Engineer: The target is the CRISPR-associated protein Cas6 from Clostridioides.

Target sequence: MRYLEIELFLKLEKEVLYVDLPEYLSKGINYQFLSSEESKQYHHKNRIKLYNYSFLTPIEEDKVYKKDKAYTLKIRFMDLNIANIFFNSLGTIMSPYFTILGKRYDFKENNKEIRYLTTITPAIIKIRNNITLDMNSMDLNLVKERILRNTCKKYNMLNYDNIKPHDFIDNIELLNNSSIGFNYKDALVIGNKYKIKIKPDKLSQEMAFVILGAGLLEKNSLAFGFCV

Starting minibinder: MIDKEELKKLSDKIFKKLEKIMSGESIRVIFRPINSKPVKLNEDKRLIEFFFNKGYALEFQLPLPKFVSEEKQKEFEKLVKELEEELEKLQ

Folding the sequences together gives this model.
Amino acid sequence: MRYLEIELFLKLEKEVLYVDLPEYLSKGINYQFLSSEESKQYHHKNRIKLYNYSFLTPIEEDKVYKKDKAYTLKIRFMDLNIANIFFNSLGTIMSPYFTILGKRYDFKENNKEIRYLTTITPAIIKIRNNITLDMNSMDLNLVKERILRNTCKKYNMLNYDNIKPHDFIDNIELLNNSSIGFNYKDALVIGNKYKIKIKPDKLSQEMAFVILGAGLLEKNSLAFGFCV
Amino acid sequence: MIDKEELKKLSDKIFKKLEKIMSGESIRVIFRPINSKPVKLNEDKRLIEFFFNKGYALEFQLPLPKFVSEEKQKEFEKLVKELEEELEKLQ
């Protein structure tokens, strides 16, 4: 099992607040998917997406990304055909959101033990319409259950398989003291950060690798659940 | 705006630094128009592209990290960051 990691070096077309970044990034990334009919079809299917990306780095001290400063974005794909189309669109299709200064790719293979996964960006659990799990409703048993189910769906989609959820988690640690909120389409999306200890067996290692490549939990196409 | 001669000098300078880091591994530095042809992803190599004046790219083709010591890989990443900083200033 493998994923492609693409690293972009880019400038924004306007100033962007940190809390508005997921919406702005998703618009820019989605614009690149609309570059061909094949990637349009991939984007329009209402399915779990097998790609995930980080926030822009570095994060400014004042939480405002600057228009004329360059930033780095990491995006990971587990579907290599779509990754190839996306990679070739970068720098050739003029985005109204980004100016691309550079791009690189690396293939990442599942050949090292994963003992821990740590969220770099908050991970999202939808409870019901427009409501996500926050610190007031925090329940780590629920979080574990949702991780096992969500990761199993991604694994089955990637491998054309039908396994049941596998308990690949030894422990979950909550890393934030207060809820972390982001603006998206006139709503507030709330997430939390986790550190997850991974069991050493082969299937558990494969589940952890799917999280690295496709993201933890939900809304991975909005930069949420990006792990290292 | 960087002209073609300055870009060639930059690419030669970077090539020499990469040659030292990669210790005789096969490397290639290519100056090309951005839309000249699609790149096919290659599992056996790495590729980095930098874009100049929206019309030209400087492309680096490099061996996989597993053929390079961890120390040399760190030196390579430092060089890439230095180049990114230079490119930011040139824009």
């Amino acid at each position: 099992m493998r994923y492609l990691e693409i690293e972009l070096f880019l400038k924004l077309e306007k100033e962007v607040l940190y809390v508005d970044l997921p919406e702005y990034l998703s618009k820019g990334i989605n614009y690149q998917f609309l570059s061909s009919e094949e990637s349009k079809q991939y984007h329009h299917k209402n399915r779990i997406k097998l790609y995930n990306y980080s926030f822009l780095t570095p994060i400014e001290e004042d939480k405002v990304y600057k228009k004329d400063k360059a930033y780095t974005l990491k995006i990971r794909f587990m579907d290599l055909n779509i990754a190839n189309i996306f990679f070739n669109s970068l720098g050739t299709i003029m985005s109204p959101y980004f100016t691309i200064l550079g791009k690189r790719y690396d293939f990442k293979e599942n050949n090292k033990e994963i003992r821990y996964l740590t969220t770099i960006t908050p991970a999202i659990i939808k409870i019901r319409n427009n409501i996500t799990l926050d610190m007031n409703s925090m329940d780590l048993n629920l979080v574990k259950e949702r991780i096992l189910r969500n990761t199993c769906k991604k694994y089955n989609m990637l491998n054309y398989d039908n396994i049941k959820p596998h308990d690949f988690i030894d422990n979950i640690e909550l890393l934030n003291n207060s809820s972390i909120g982001f603006n998206y389409k006139d709503a507030l999306v709330i997430g939390n950060k986790y550190k997850i200890k991974i069991k050493p067996d082969k299937l558990s290692q494969e589940m952890a690798f799917v999280i690295l490549g496709a993201g933890l939990l939900e809304k991975n196409s909005l930069a949420f659940g990006f792990c290292v | 705006m960087i002209d073609k001669e300055e870009l060639k000098k930059l690419s030669d300078k970077i090539f020499k630094k990469l040659e030292k880091i990669m210790s005789g591994e096969s490397i290639r530095v290519i100056f090309r128009p951005i839309n000249s042809k699609p790149v096919k992803l290659n599992e056996d190599k790495r590729l980095i592209e930098f874009f100049f004046n929206k019309g030209y790219a400087l492309e680096f083709q490099l061996p996989l990290p597993k053929f390079v010591s961890e120390e040399k890989q760190k030196e390579f990443e430092k060089l890439v960051k230095e180049l990114e900083e230079e490119l930011e200033k040139l824009q």

Analyst: Every structure and binding outcome here is computed, not measured.

Engineer: Binder L47, in strand 2, pairs backbones with target Y105 and rests against it and F87. If the L47F variant were built, would it beat the starting design?

Analyst: Probably not; they are predicted to be even. Phenylalanine keeps the same partners, so the extra bulk seems to add nothing. The starting design remains the incumbent.

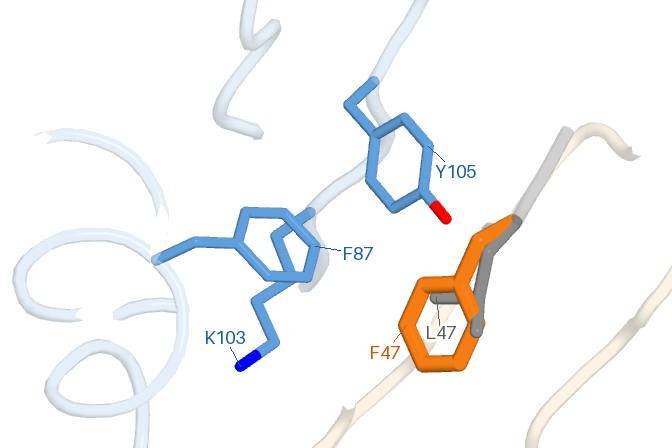
L47F is shown with the old side chain gray, the new one orange, and target F87, K103 and Y105 blue. In every panel, a dashed line is a polar contact in that particular model; the discussion ignores those that don't recur across predictions.

Engineer: Binder F76, in helix 2, only grazes target R104. Is binding impaired by F76L?

Analyst: Not at all; predicted binding is enhanced, and F76L is carried forward. Leucine makes no lasting target contact, but binder L87 now meets target L101, and binder E88 gains a backbone hydrogen bond to target K11. The helix may settle better.

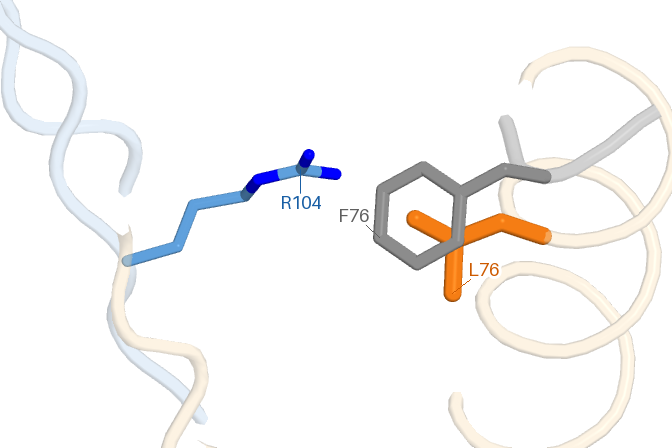
F76L is shown with target R104.

Engineer: Binder loop residue L41 sits among target L4, A83, N84, F87, Y105 and F107, while loop residue L64 has no stable partner. Would I regret ordering L41F and L64S with the strand substitution L47V?

Analyst: No, modelled binding improves, and all three join the incumbent. F41 occupies the same largely hydrophobic patch, V47 keeps target Y105 but leaves F87, and S64 stays free. Binder V39 gains target N84 and F87, and binder P65 reaches target D106. No single substitution can take the credit.

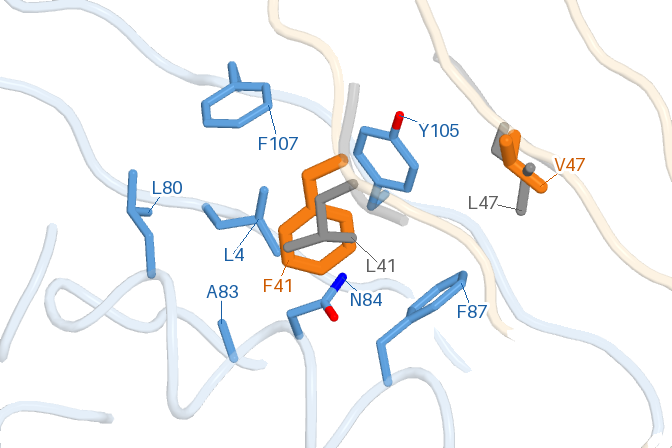
L41F and L47V are shown with target L4, F87, Y105 and F107.

Engineer: Binder loop residue N42 hydrogen-bonds through its backbone to target Y105. Would N42I give me a better binder?

Analyst: No, a worse one is predicted. That bond survives, but binder E43 loses contact with target F107. A branched, hydrophobic side chain may suit this loop's shape poorly.

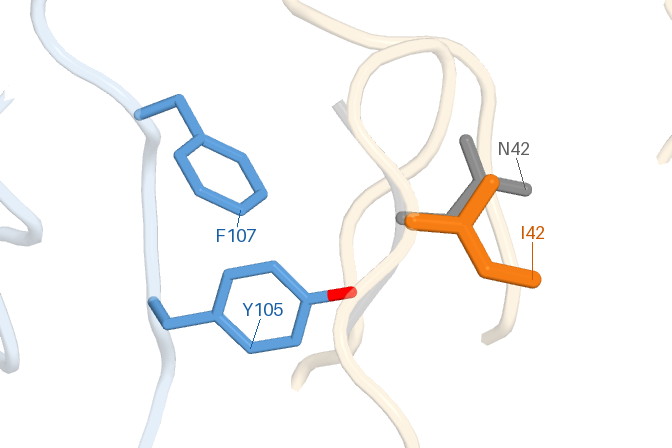
N42I is shown with target Y105 and F107.

Engineer: In strand 2, binder V47 pairs with target Y105, and binder E49 pairs and forms a salt bridge with target K103. Rate V47L with E49V: helps, hurts, or neutral?

Analyst: Neutral, by prediction. L47 regains target F87 and V49 gives up the salt bridge. Both backbone pairings persist, and may matter more than these side chains.

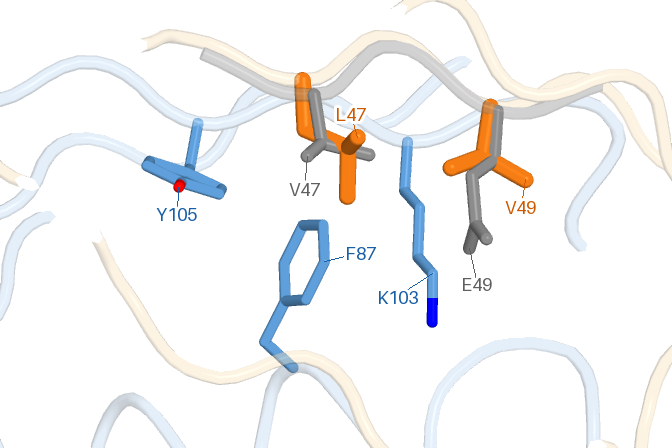
V47L and E49V are shown with target F87, K103 and Y105.

Engineer: Binder loop residue N35 touches target T92, and binder N42 bonds to target Y105. Is this binder improved by N35D with N42L?

Analyst: It appears not; predicted binding is far worse. D35 lets go of the target, while L42 keeps its backbone bond. A hydrophobic residue at 42 may again be costly, but the two effects cannot be separated.

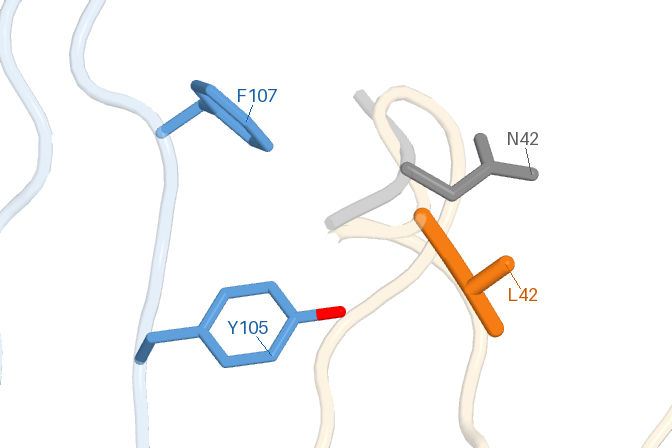
N42L is shown with target Y105 and F107.

Engineer: Binder E84, in helix 2, lies against target F9, near the like-charged target E7. Would an E84F variant beat the incumbent?

Analyst: Probably not; it is expected to fall short. The ring touches target F9 and G102, but binder F51 loses G102 and binder E88 loses its bond to target K11. The ring may crowd its neighbours.

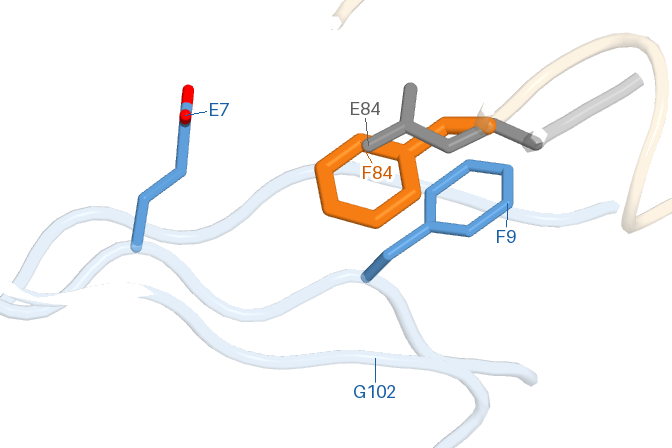
E84F is shown with target E7, F9 and G102.

Engineer: Binder F41 fills the hydrophobic patch, and loop residue E43 forms a salt bridge with target R2, touches F107 and lies near E109. Is binding impaired by F41L with E43N?

Analyst: No, it is predicted to be preserved. L41 loses target A83, while N43 hydrogen-bonds to target R2 and E109. Those bonds and the relieved repulsion may offset the lost salt bridge.

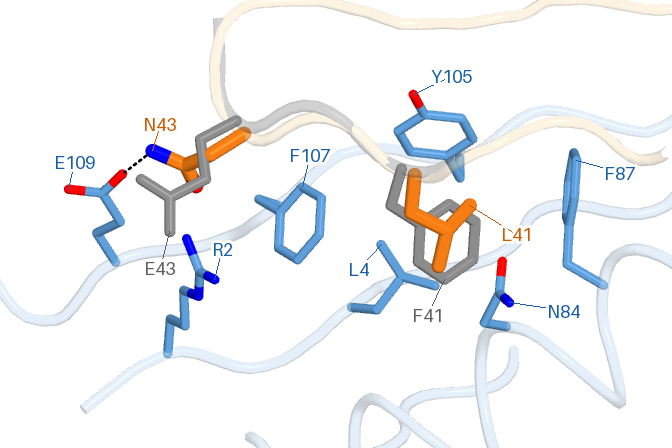
F41L and E43N are shown with target R2, F87, F107 and E109.

Engineer: Binder E88, in helix 2, touches target F9 and A70 and hydrogen-bonds to K11 and the A70 backbone. Would I regret ordering E88W with N35H, beside target T92, and F41L in the patch?

Analyst: Probably; computed binding gets worse. H35 and L41 keep their partners. W88 spreads over target F9, D68, K69, A70 and L101 but loses both hydrogen bonds, a plausible cause that this variant doesn't isolate.

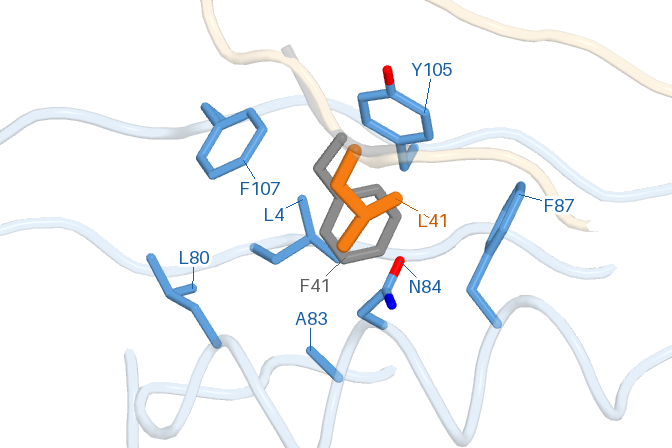
F41L is shown with target L4, A83, F87 and F107.

Engineer: Would E88H alone, at that same hydrogen-bonding position, give me a better binder?

Analyst: No, a worse one, as modelled. Histidine retains only target F9, and binder E77 loses its salt bridge with target R104. Glutamate's bond to the target A70 backbone seems worth keeping.

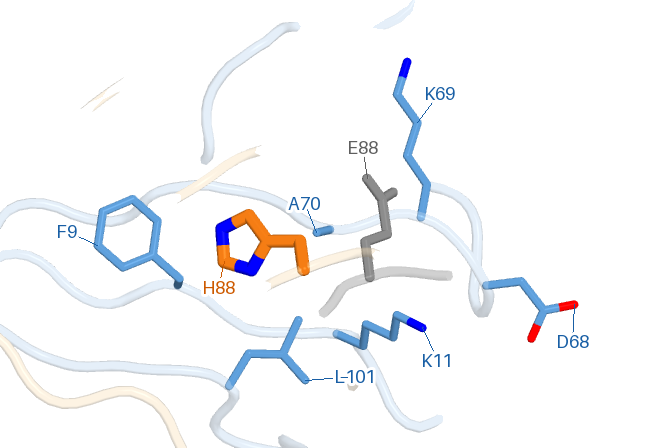
E88H is shown with target F9, K11 and A70.

Engineer: Binder R46, in strand 2, sits near target R104, and binder E84 near target E7, both like-charge pairs. Does R46Q with E84K help, hurt, or do neither?

Analyst: Neither, by prediction. Q46 hydrogen-bonds to target R104, and K84 forms a salt bridge with target E7 and a hydrogen bond with T72. Binder E88 loses its bond to target K11, which may cancel the gains.

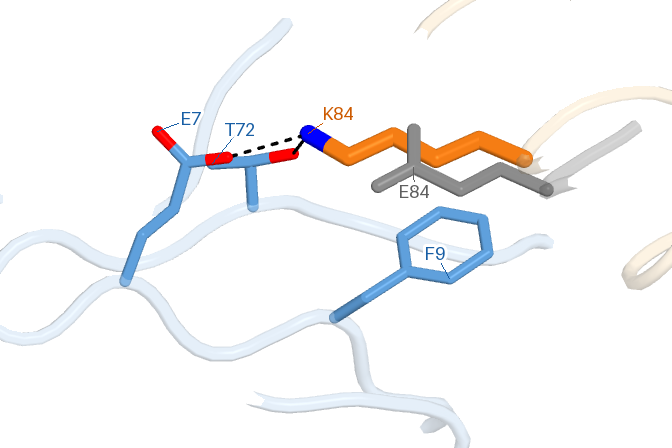
E84K is shown with target E7, F9 and T72.

Engineer: In the binder's loop, I34 touches target T92 and K40 brushes target N84 and Y105. Is the binder improved by I34L and K40F, plus E88I beside target A70?

Analyst: It appears not; modelled binding worsens. L34 only skims target G91, and F40 stays peripheral. I88 touches target F9 and A70 without hydrogen bonds, which again suggests that packing cannot replace them.

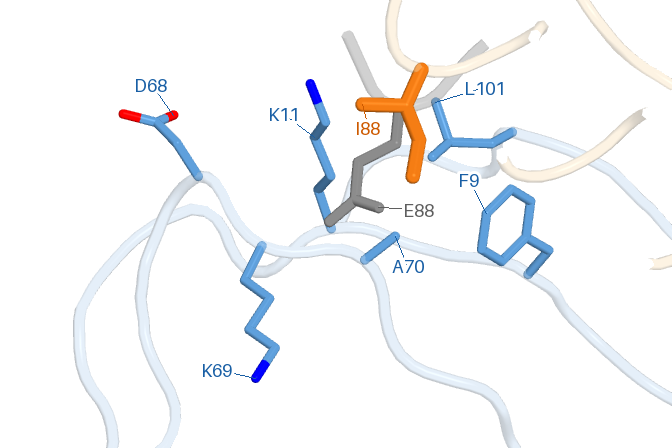
E88I is shown with target F9, K11 and A70.

Engineer: Binder F41 sits in the patch, and E77, in helix 2, pairs its charge with target R104. Would a variant with F41W and E77G beat the incumbent?

Analyst: Probably not; it is predicted to fall far short. G77 loses the salt bridge, W41 loses target Y105, and backbone bonds from binder V39 and N42 to target N84 and Y105 disappear. Tryptophan may be too large and glycine may weaken the helix; either could be responsible.

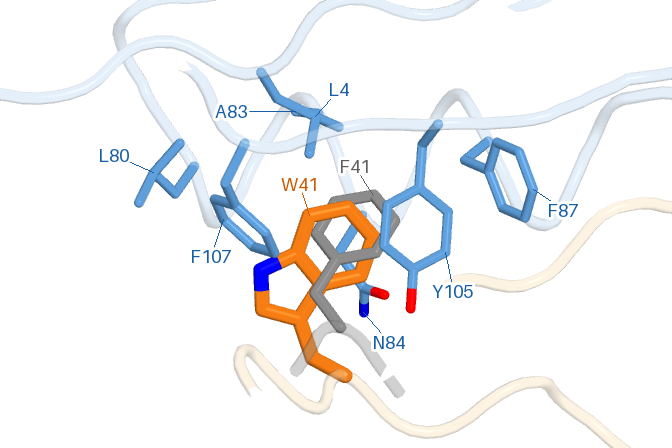
F41W is shown with target N84, F87, Y105 and F107.

Engineer: Is binding impaired by F41L alone, in that same patch?

Analyst: No, predicted binding is preserved, although L41 loses target A83 and binder V39 loses its bond to target N84. Either residue seems to fit, so the earlier three-substitution gain probably doesn't rest on L41F alone. The incumbent keeps F41.

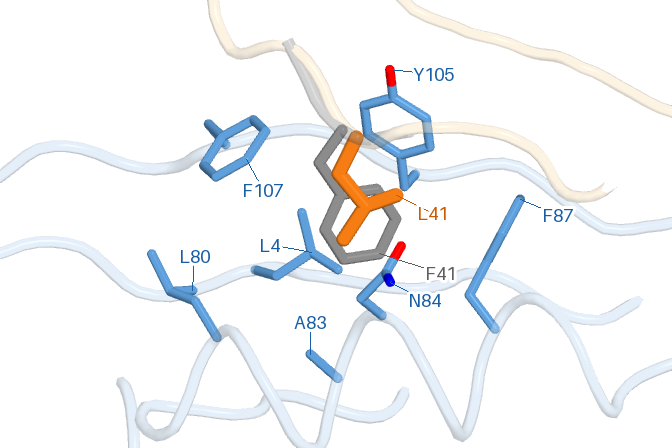
F41L is shown with target A83, N84, F87 and Y105.

Engineer: Binder E49 has its salt bridge with target K103, and binder loop residue P65 leans on target D106. Would I regret ordering E49Q with P65S?

Analyst: No, binding is predicted to improve, and both are kept. Q49 retains the backbone pairing without the salt bridge. S65 hydrogen-bonds to target D106 and K108, binder S64 also bonds to D106, and binder K66 reaches target E109. Replacing proline frees a backbone amide and adds a hydroxyl, so this network is a likely reason, though P65S is not isolated.

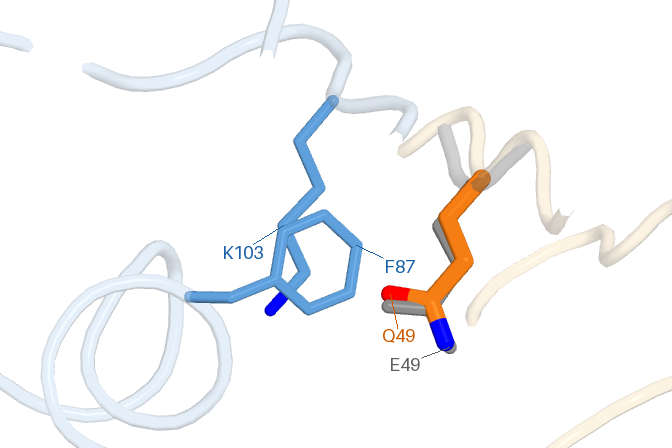
E49Q is shown with target F87 and K103.

Engineer: Binder N42 still bonds through its backbone to target Y105. Would N42D give me a better binder than I have now?

Analyst: No, an equivalent one is expected, so N42 stays. The backbone bond holds, binder I34 gains target T92, and binder S65 loses target K108. Aspartate is small and polar like asparagine, which may be what this loop needs.

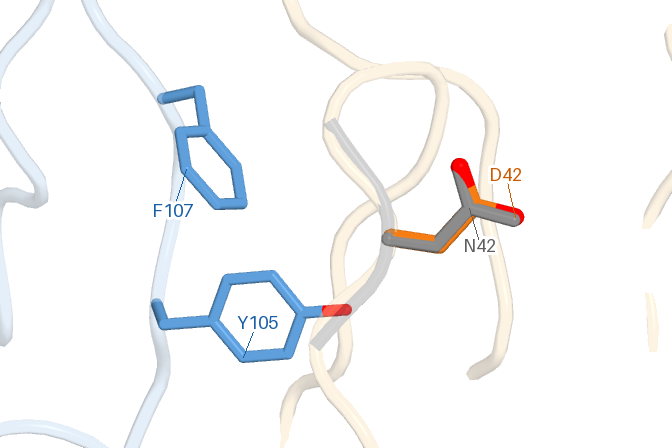
N42D is shown with target Y105 and F107.

Engineer: Which design is best overall?

Analyst: The one carrying L41F, L47V, E49Q, L64S, P65S and F76L. It is predicted to bind far better than the start, with a confidently modelled interface.

Final sequence: MIDKEELKKLSDKIFKKLEKIMSGESIRVIFRPINSKPVKFNEDKRVIQFFFNKGYALEFQLPSSKFVSEEKQKELEKLVKELEEELEKLQ

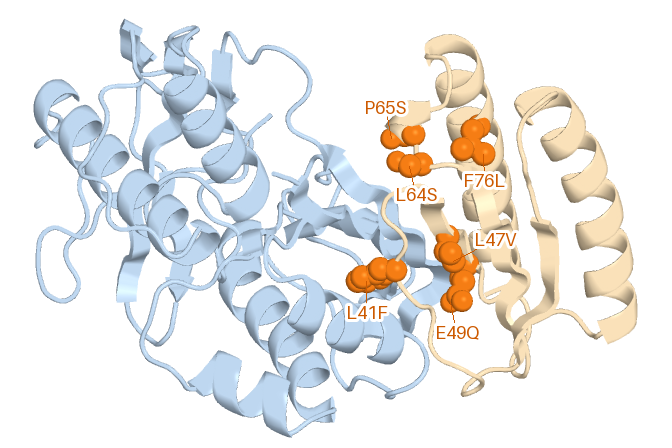
The final complex is shown with the target pale blue, the binder pale orange, and side chains that differ from the start as orange spheres.

Engineer: What does this target want from a binder?

Analyst: The predictions favor backbone pairing of binder positions 47, 49 and 51 with target Y105, K103 and L101, with some side-chain freedom at 47 and 49. They favor phenylalanine or leucine at binder 41, against the patch around target F87, and asparagine or aspartate at binder 42. Serines at binder 64 and 65 appear to suit target D106. In binder helix 2, they favor L76 and glutamate at 88, facing target A70; binder E77, opposite target R104, also looks worth keeping.

On the binder, they argue against hydrophobic residues at 42, phenylalanine at 84, and trading the hydrogen bonds at 88 for bulk. The largest predicted losses come from N35D with N42L, and F41W with E77G.